A binder for this HxlR family transcriptional regulator from Alphaproteobacteria faces a mixed surface. The site's helices expose leucine, isoleucine and valine side chains among charged groups and backbone atoms, so the problem is to cover greasy patches without stranding polar neighbours away from water. All structures and outcomes here are model predictions, and experiments might show different effects on binding.

The target sequence: MLDIKPDPYAALCPSRQIIAVIGDKWSLLIIPLLLDGPMRNAELMRAIEGISQKMLTQTLKRLEDYNLVTRRDYGEVPPRVDYRLSPLGHSLAAVISSLDNWVIENFEDMTRKQSHA

The starting design, a 68-residue minibinder with two helices: MTEERRLKEELFRALVALIIRFILDTAFLKAAGFTRLEQAKELNKIVDDSQKRIERLQEQLAEVRRRQ

Modelled complex:
């Protein structure tokens, strides 16, 4: 079933679709903000300077469509809705954290003068 | 190589570059002691040019596709 590796240059390559979802400024800003728990639309608007309501809604919808974010509607009047990372969203954040850790651990070694050998 | 294929390749490289820049700058901000909200504020500024480049490439690709 999954014996063939994706070709990153093919139009149907899954990696190109995933990169297009997370290769977006607003997606990259939203995902880490949700690490500490759910946030409402207004809280995200305050945390991300310059994002329009339309852009935030579109970005959240996209992240939800790709199962990275879960939207919870409390069914209240007036409406009460928040957003949180899904389990898949958390797993993506863990991969990103591994890259962050690698950068932190290796940046100083990469920029140090030759060590005492 | 067609104009459409060239734009797709350039767009893919721009998307990857944005992600890599975001990760690298996040790591430096974390090491500098920035809180998550402070990181978001700085990263918002840092990646703005990258995002505008991506949007321009997407518009160019859509235009090429409309002519087909």
């Amino acid at each position: 079933m999954l014996d063939i590796k994706p070709d990153p240059y093919a139009a149907l390559c899954p990696s190109r679709q995933i990169i297009a979802v997370i290769g977006d400024k607003w997606s990259l800003l939203i995902i880490p903000l949700l690490l500490d728990g759910p946030m409402r639309n207004a809280e995200l608007m305050r945390a991300i300077e310059g994002i329009s309501q339309k852009m935030l809604t579109q970005t959240l919808k996209r992240l939800e469509d790709y199962n990275l974010v879960t939207r919870r509607d409390y069914g209240e009047v007036p409406p009460r809705v928040d957003y949180r990372l899904s389990p898949l969203g958390h797993s993506l954040a863990a991969v990103i954290s591994s890259l962050d850790n690698w950068v932190i651990e290796n940046f100083e070694d990469m920029t140090r003068k030759q060590s005492h050998a | 190589m067609t104009e459409e294929r060239r734009l797709k390749e350039e767009l893919f490289r721009a998307l990857v570059a944005l992600i890599i820049r975001f990760i690298l700058d996040t790591a430096f901000l974390k090491a500098a002691g920035f809180t998550r909200l402070e990181q978001a504020k700085e990263l918002n500024k840092i990646v703005d040019d990258s995002q505008k480049r991506i949007e321009r490439l997407q518009e160019q690709l859509a235009e090429v596709r409309r002519r087909q």

Replacements are always in the binder. Each mutant is built on and compared with the baseline, meaning the best design so far.

Does E9Q/L37A bind the target less or more avidly than the starting design? Less avidly, by prediction. Binder L37, on the second helix, rests against target A47, while E9, on the first, has no steady partner. Alanine may be too short to keep that packing, but the mutant's pose is uncertain and neither replacement can be blamed alone.

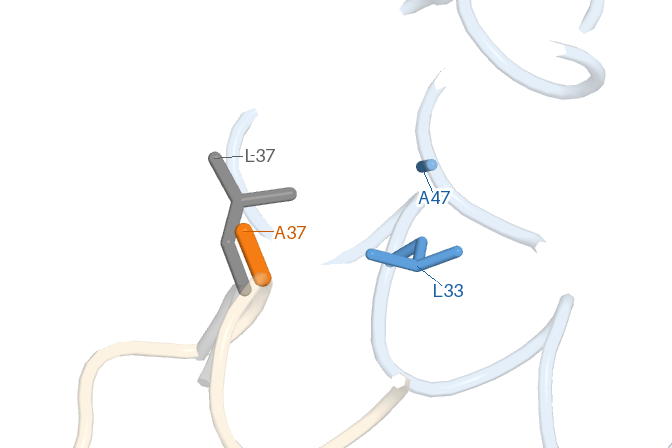
L37A is shown with the old side chain in gray, the new one in orange, and target L33 and A47 in blue. The close-ups each come from a single predicted structure, whose polar contacts are dashed; a bond that most other predictions lack is treated as absent in the text.

How is binding affected by L37F/D48N? Negatively, in the model. In the baseline, binder L37 meets target A47 and binder D48 forms a salt bridge with target K25. A ring could crowd the first spot, and an amide lacks the charge for the second, though without a reliable pose both explanations are guesses.

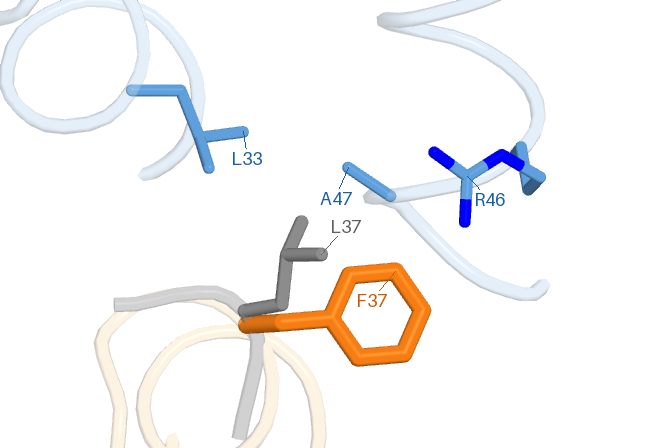
L37F is shown with target L33, R46 and A47.

Is binding better after R36M/V47E, or not? No, it is predicted to be worse. Binder R36 starts out against target L35 and paired with target D36, while binder V47 lies along target K25. Methionine cannot keep the charge pair, and glutamate makes a nonpolar contact position acidic. Where the new side chains settle is unclear.

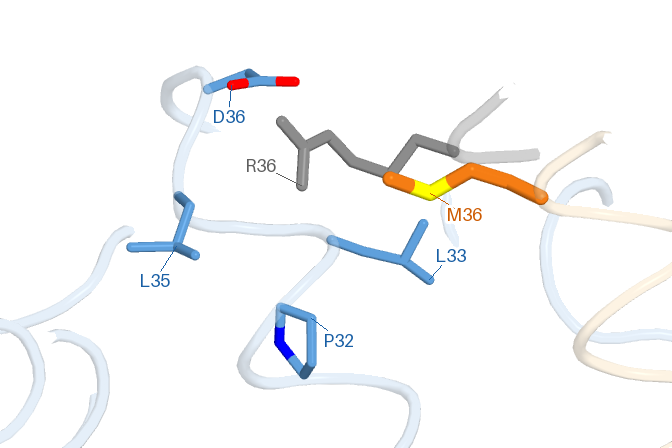
R36M appears beside target P32, L33, L35 and D36.

Does I19A/Q51K bind less or more avidly than the baseline? Less avidly, as computed. Binder I19 covers target I19, I22 and G23, and binder Q51 hydrogen-bonds to the backbone of target K25. The mutant cannot be placed with confidence, but lost nonpolar bulk or a positive charge beside that lysine could each be costly.

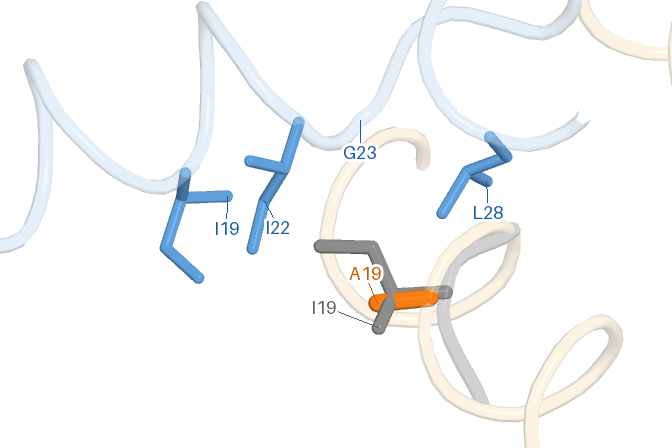
I19A, laid onto the earlier design's pose, is shown with target I19, I22, G23 and L28.

What does F12P/V47N do to binding? It lowers the predicted affinity. Binder F12 lies against target R16 and I19, and binder V47 against target K25. Proline removes the ring and tends to disrupt helices, while asparagine is more polar than valine. Either might matter, and there is no dependable pose to consult.

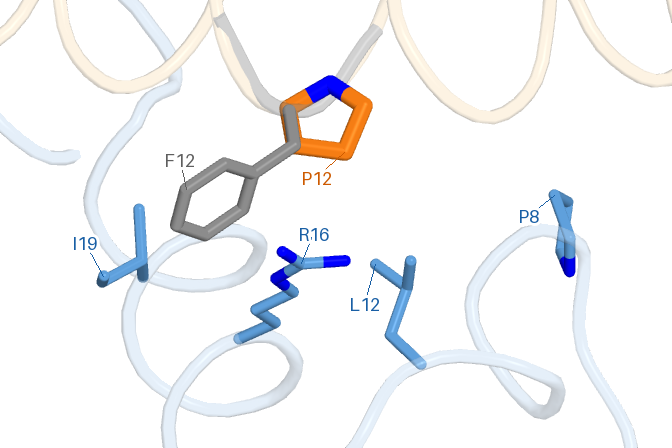
F12P is shown with target P8, L12, R16 and I19.

Is binding better after L18Q/A31K? Yes, it is predicted to be far better, and this mutant becomes the baseline. Binder L18 lay against target D24 and L28; Q18 keeps the L28 contact and hydrogen-bonds to the backbone of target G23. Nearer the chain's start, binder R5 gains a salt bridge with target D7, and binder R5 and K8 reach target Y9. Position 31 has no steady partner before or after. Satisfying an exposed backbone group is a plausible reason for the gain, although the replacements are not tested separately.

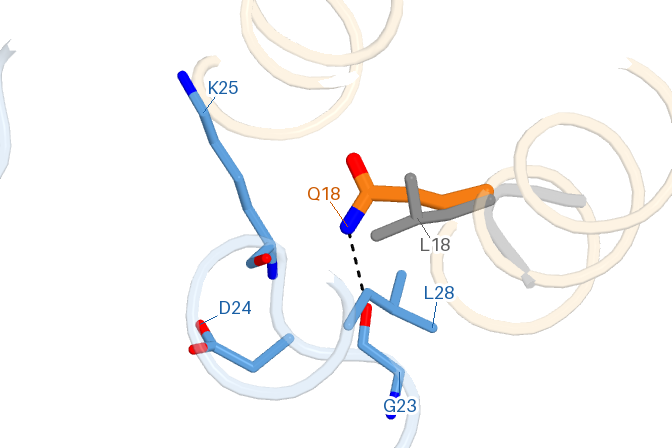
L18Q appears with target G23, D24, K25 and L28.

Does A40V bind less or more avidly than this baseline? More avidly, by prediction, so V40 is carried forward. On the second helix, binder A40 touched target L33, and valine reaches target L29 as well. The larger side chain probably fills spare room between the leucines. The gain comes even though binder K8, Q18 and F22 lose their packing on target Y9, L28 and P32, respectively.

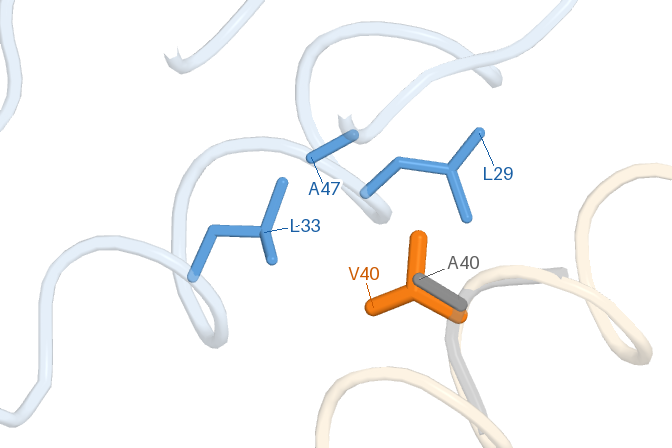
A40V is shown with target L29, L33 and A47.

How is binding affected by I19V/F22D? Very negatively, in the model. Binder V19 still meets target I19 but no longer reaches I22 or G23. Binder F22 covered target L28 and L29, whereas D22 touches only L28. Packing on target Y9 and V103 also thins elsewhere. Shrinking the nonpolar core and pressing a charge against leucine probably both hurt, in unknown shares.

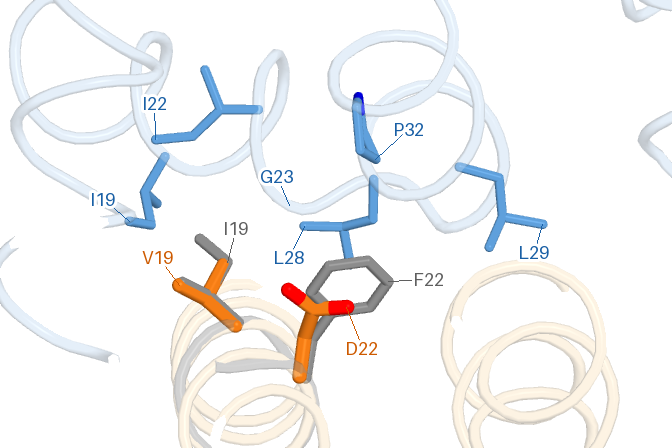
I19V/F22D is shown with target I19, I22, G23, L28, L29 and P32.

Is binding better after R36M alone, or not? No, the computed binding is worse. Binder R36 lay against target P32 and L35 and formed a salt bridge with D36; methionine keeps only P32. Binder V16, I19 and F22 also lose some packing. This position seems to need arginine's reach and charged tip, which may partly explain R36M/V47E too.

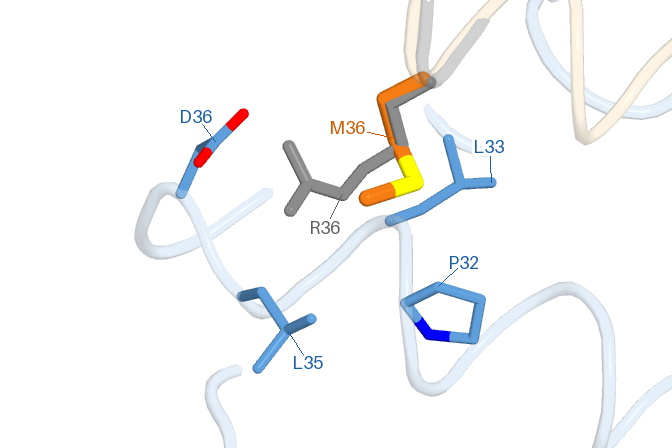
R36M is drawn with target P32, L33, L35 and D36.

Does L15T bind less or more avidly than the baseline? About equally, by prediction, and L15 stays. Binder L15 spans target I19, A20 and G23. Threonine gives up A20, and binder I19 slips off target I22. The methyl group of threonine may preserve enough packing to make the smaller residue tolerable.

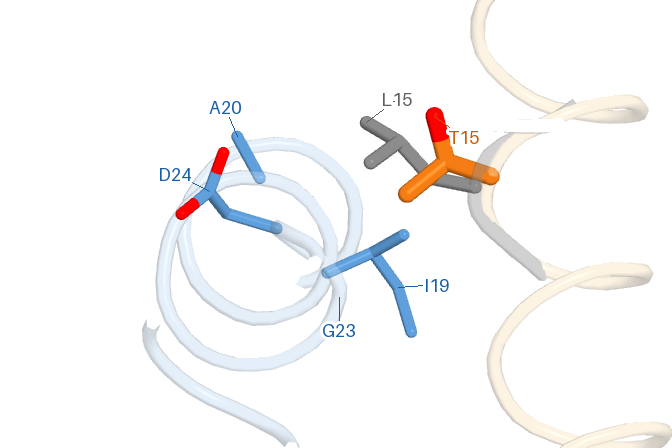
L15T appears beside target I19, A20, G23 and D24.

What does N44D do to binding? It weakens it greatly, in the model. Binder N44 nestles against target K25 and L29, hydrogen-bonding to K25 and to the backbone of target E49. Aspartate keeps the packing and the backbone hydrogen bond to K25, trades the other K25 bond for a salt bridge, and bonds to the backbone of target G50 in place of E49. These contacts alone hardly explain so large a drop. Perhaps the site needs the amide's hydrogen-bond donor, or stripping water from a carboxylate costs more than the bridge repays.

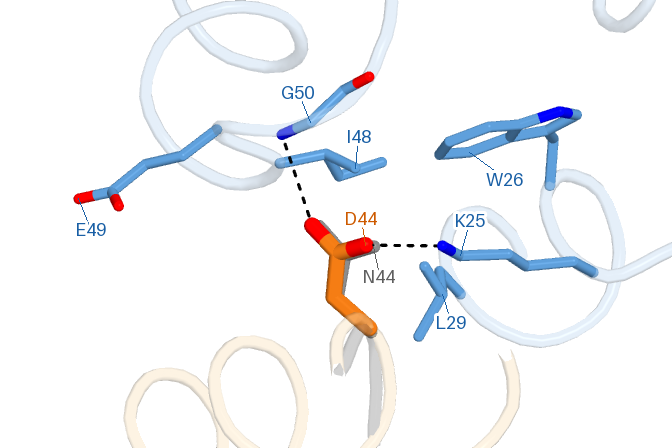
N44D is shown with target K25, W26, L29, I48, E49 and G50.

Is binding better after F12Q/L43Y? No, it is predicted to be far worse. Binder Q12 retains target R16 but loses the contact F12 made with target I19, while binder Y43 leans on target L29, which L43 only grazed. Some contacts appear elsewhere, but binder F22 leaves target L29, binder K30 loses its salt bridge with target D100, and binder N44 loses its backbone hydrogen bond to target K25. The missing ring, the added bulk or both may shift how the binder sits.

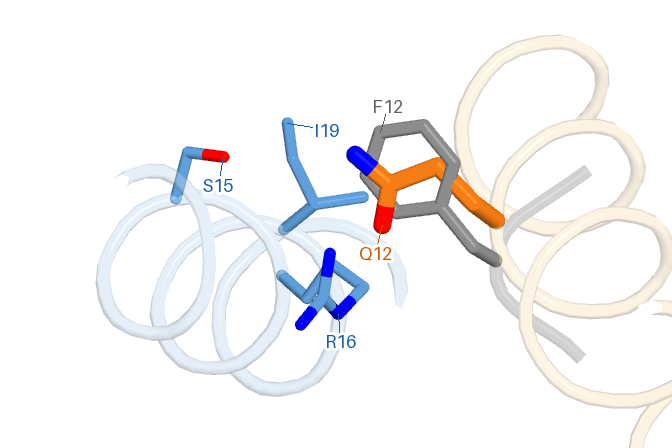
F12Q is drawn with target S15, R16 and I19.

Does K8E/V47L bind less or more avidly than the baseline? More avidly, as computed, and both replacements are kept. Binder K8 hardly reached target Y9, whereas E8 hydrogen-bonds to it. Binder L47 lies along target K25 as valine did, and binder Q18 now touches that lysine too, though binder F22 loses target L29. The gain could come from the new bond, from leucine better covering the lysine's hydrocarbon stem, or from both.

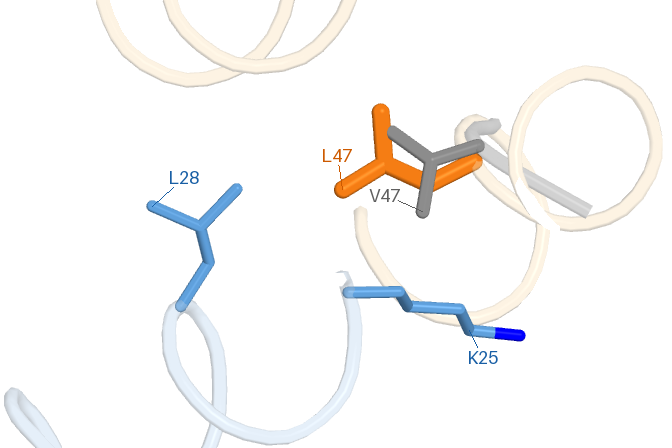
V47L is shown with target K25 and L28.

How is binding affected by M1P/R13E? It isn't, really, according to the prediction, and the baseline stands. Binder position 1 sits in the terminal loop and position 13 in the first helix. Neither engages the target steadily before or after, which probably explains why such different chemistry is tolerated.

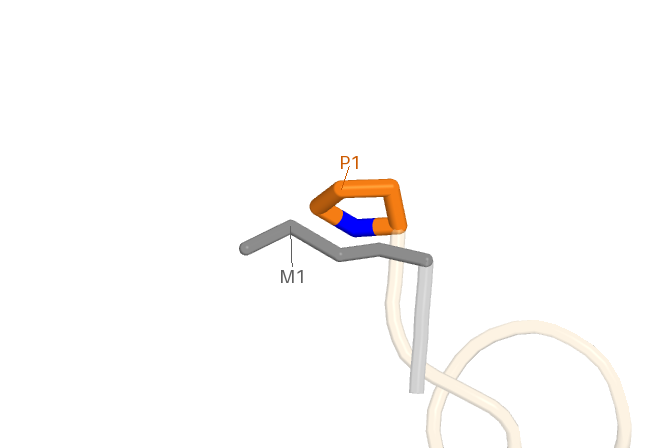
M1P is shown with no target residue close enough to be drawn.

Is binding better after R5E/F28A, or not? It is modelled as essentially unchanged, so neither replacement is kept. Binder R5 touched target Y9, and binder F28 covered target V103 and F107. The new residues hold no steady contact, and binder E8 loses its hydrogen bond to target Y9. The contacts do not explain the tie, but it suggests these outlying interactions contribute little.

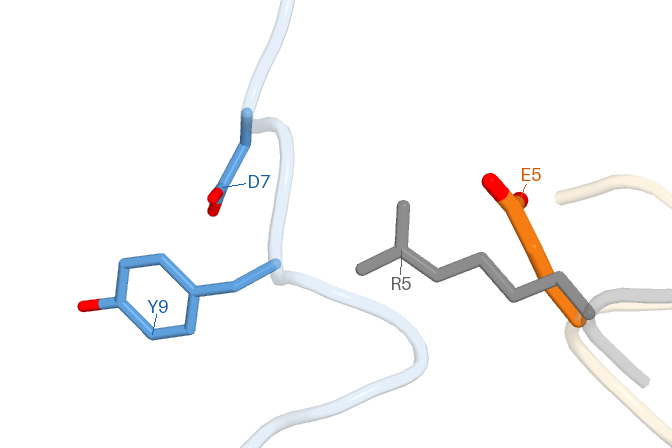
R5E appears with target D7 and Y9.

Does R5E/E9R bind less or more avidly than the baseline? About equally, by prediction, and the baseline is retained. Binder R5 gives up target Y9, and the salt bridge that binder E9 now makes with target R16 disappears. Neither new side chain finds a lasting partner. Water may compete well for these groups, leaving little to lose.

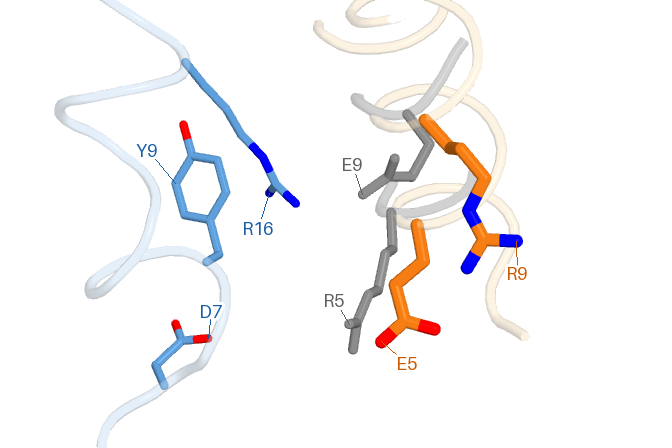
R5E/E9R is shown with target D7, Y9 and R16.

The best design overall is K8E/L18Q/A31K/A40V/V47L, which has a confidently modelled interface and is predicted to bind far better than the start.

Its sequence: MTEERRLEEELFRALVAQIIRFILDTAFLKKAGFTRLEQVKELNKILDDSQKRIERLQEQLAEVRRRQ

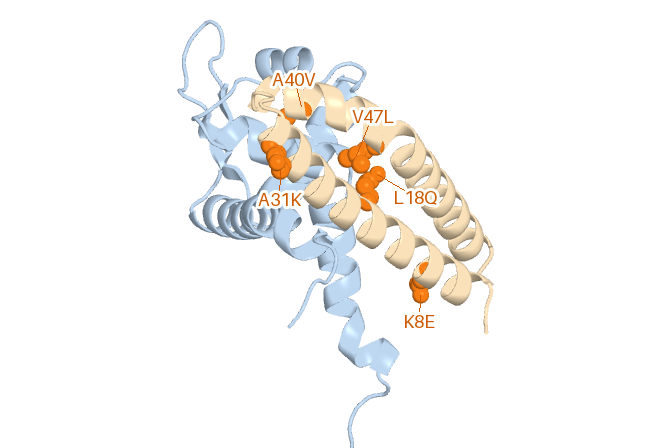
The whole final complex is shown with the target in pale blue, the binder in pale orange, and side chains that differ from the start as orange spheres.

On the binder's first helix, the predictions favor large nonpolar side chains at F12, I19 and F22, facing the target surface from I19 to L28. Mutants that shrink these or make them polar fare worse, though always with a second replacement present. Beside them, the favored design has Q18, an amide that bonds to the backbone of target G23 and that arrived together with K31.

On the second helix, the predictions favor positively charged R36 opposite target D36, and V40 against target L29 and L33. Target K25 is best surrounded by neutral N44, nonpolar L47, acidic D48 and hydrogen-bonding Q51. The evidence is most direct for binder positions 36, 40 and 44, each changed alone.

Binder positions 1, 5, 9, 13, 15 and 28 appear more forgiving. For predicted affinity, the things to avoid are thinning or charging the nonpolar core, removing the arginine at position 36, and turning N44 into an acid, even though that acid forms a salt bridge.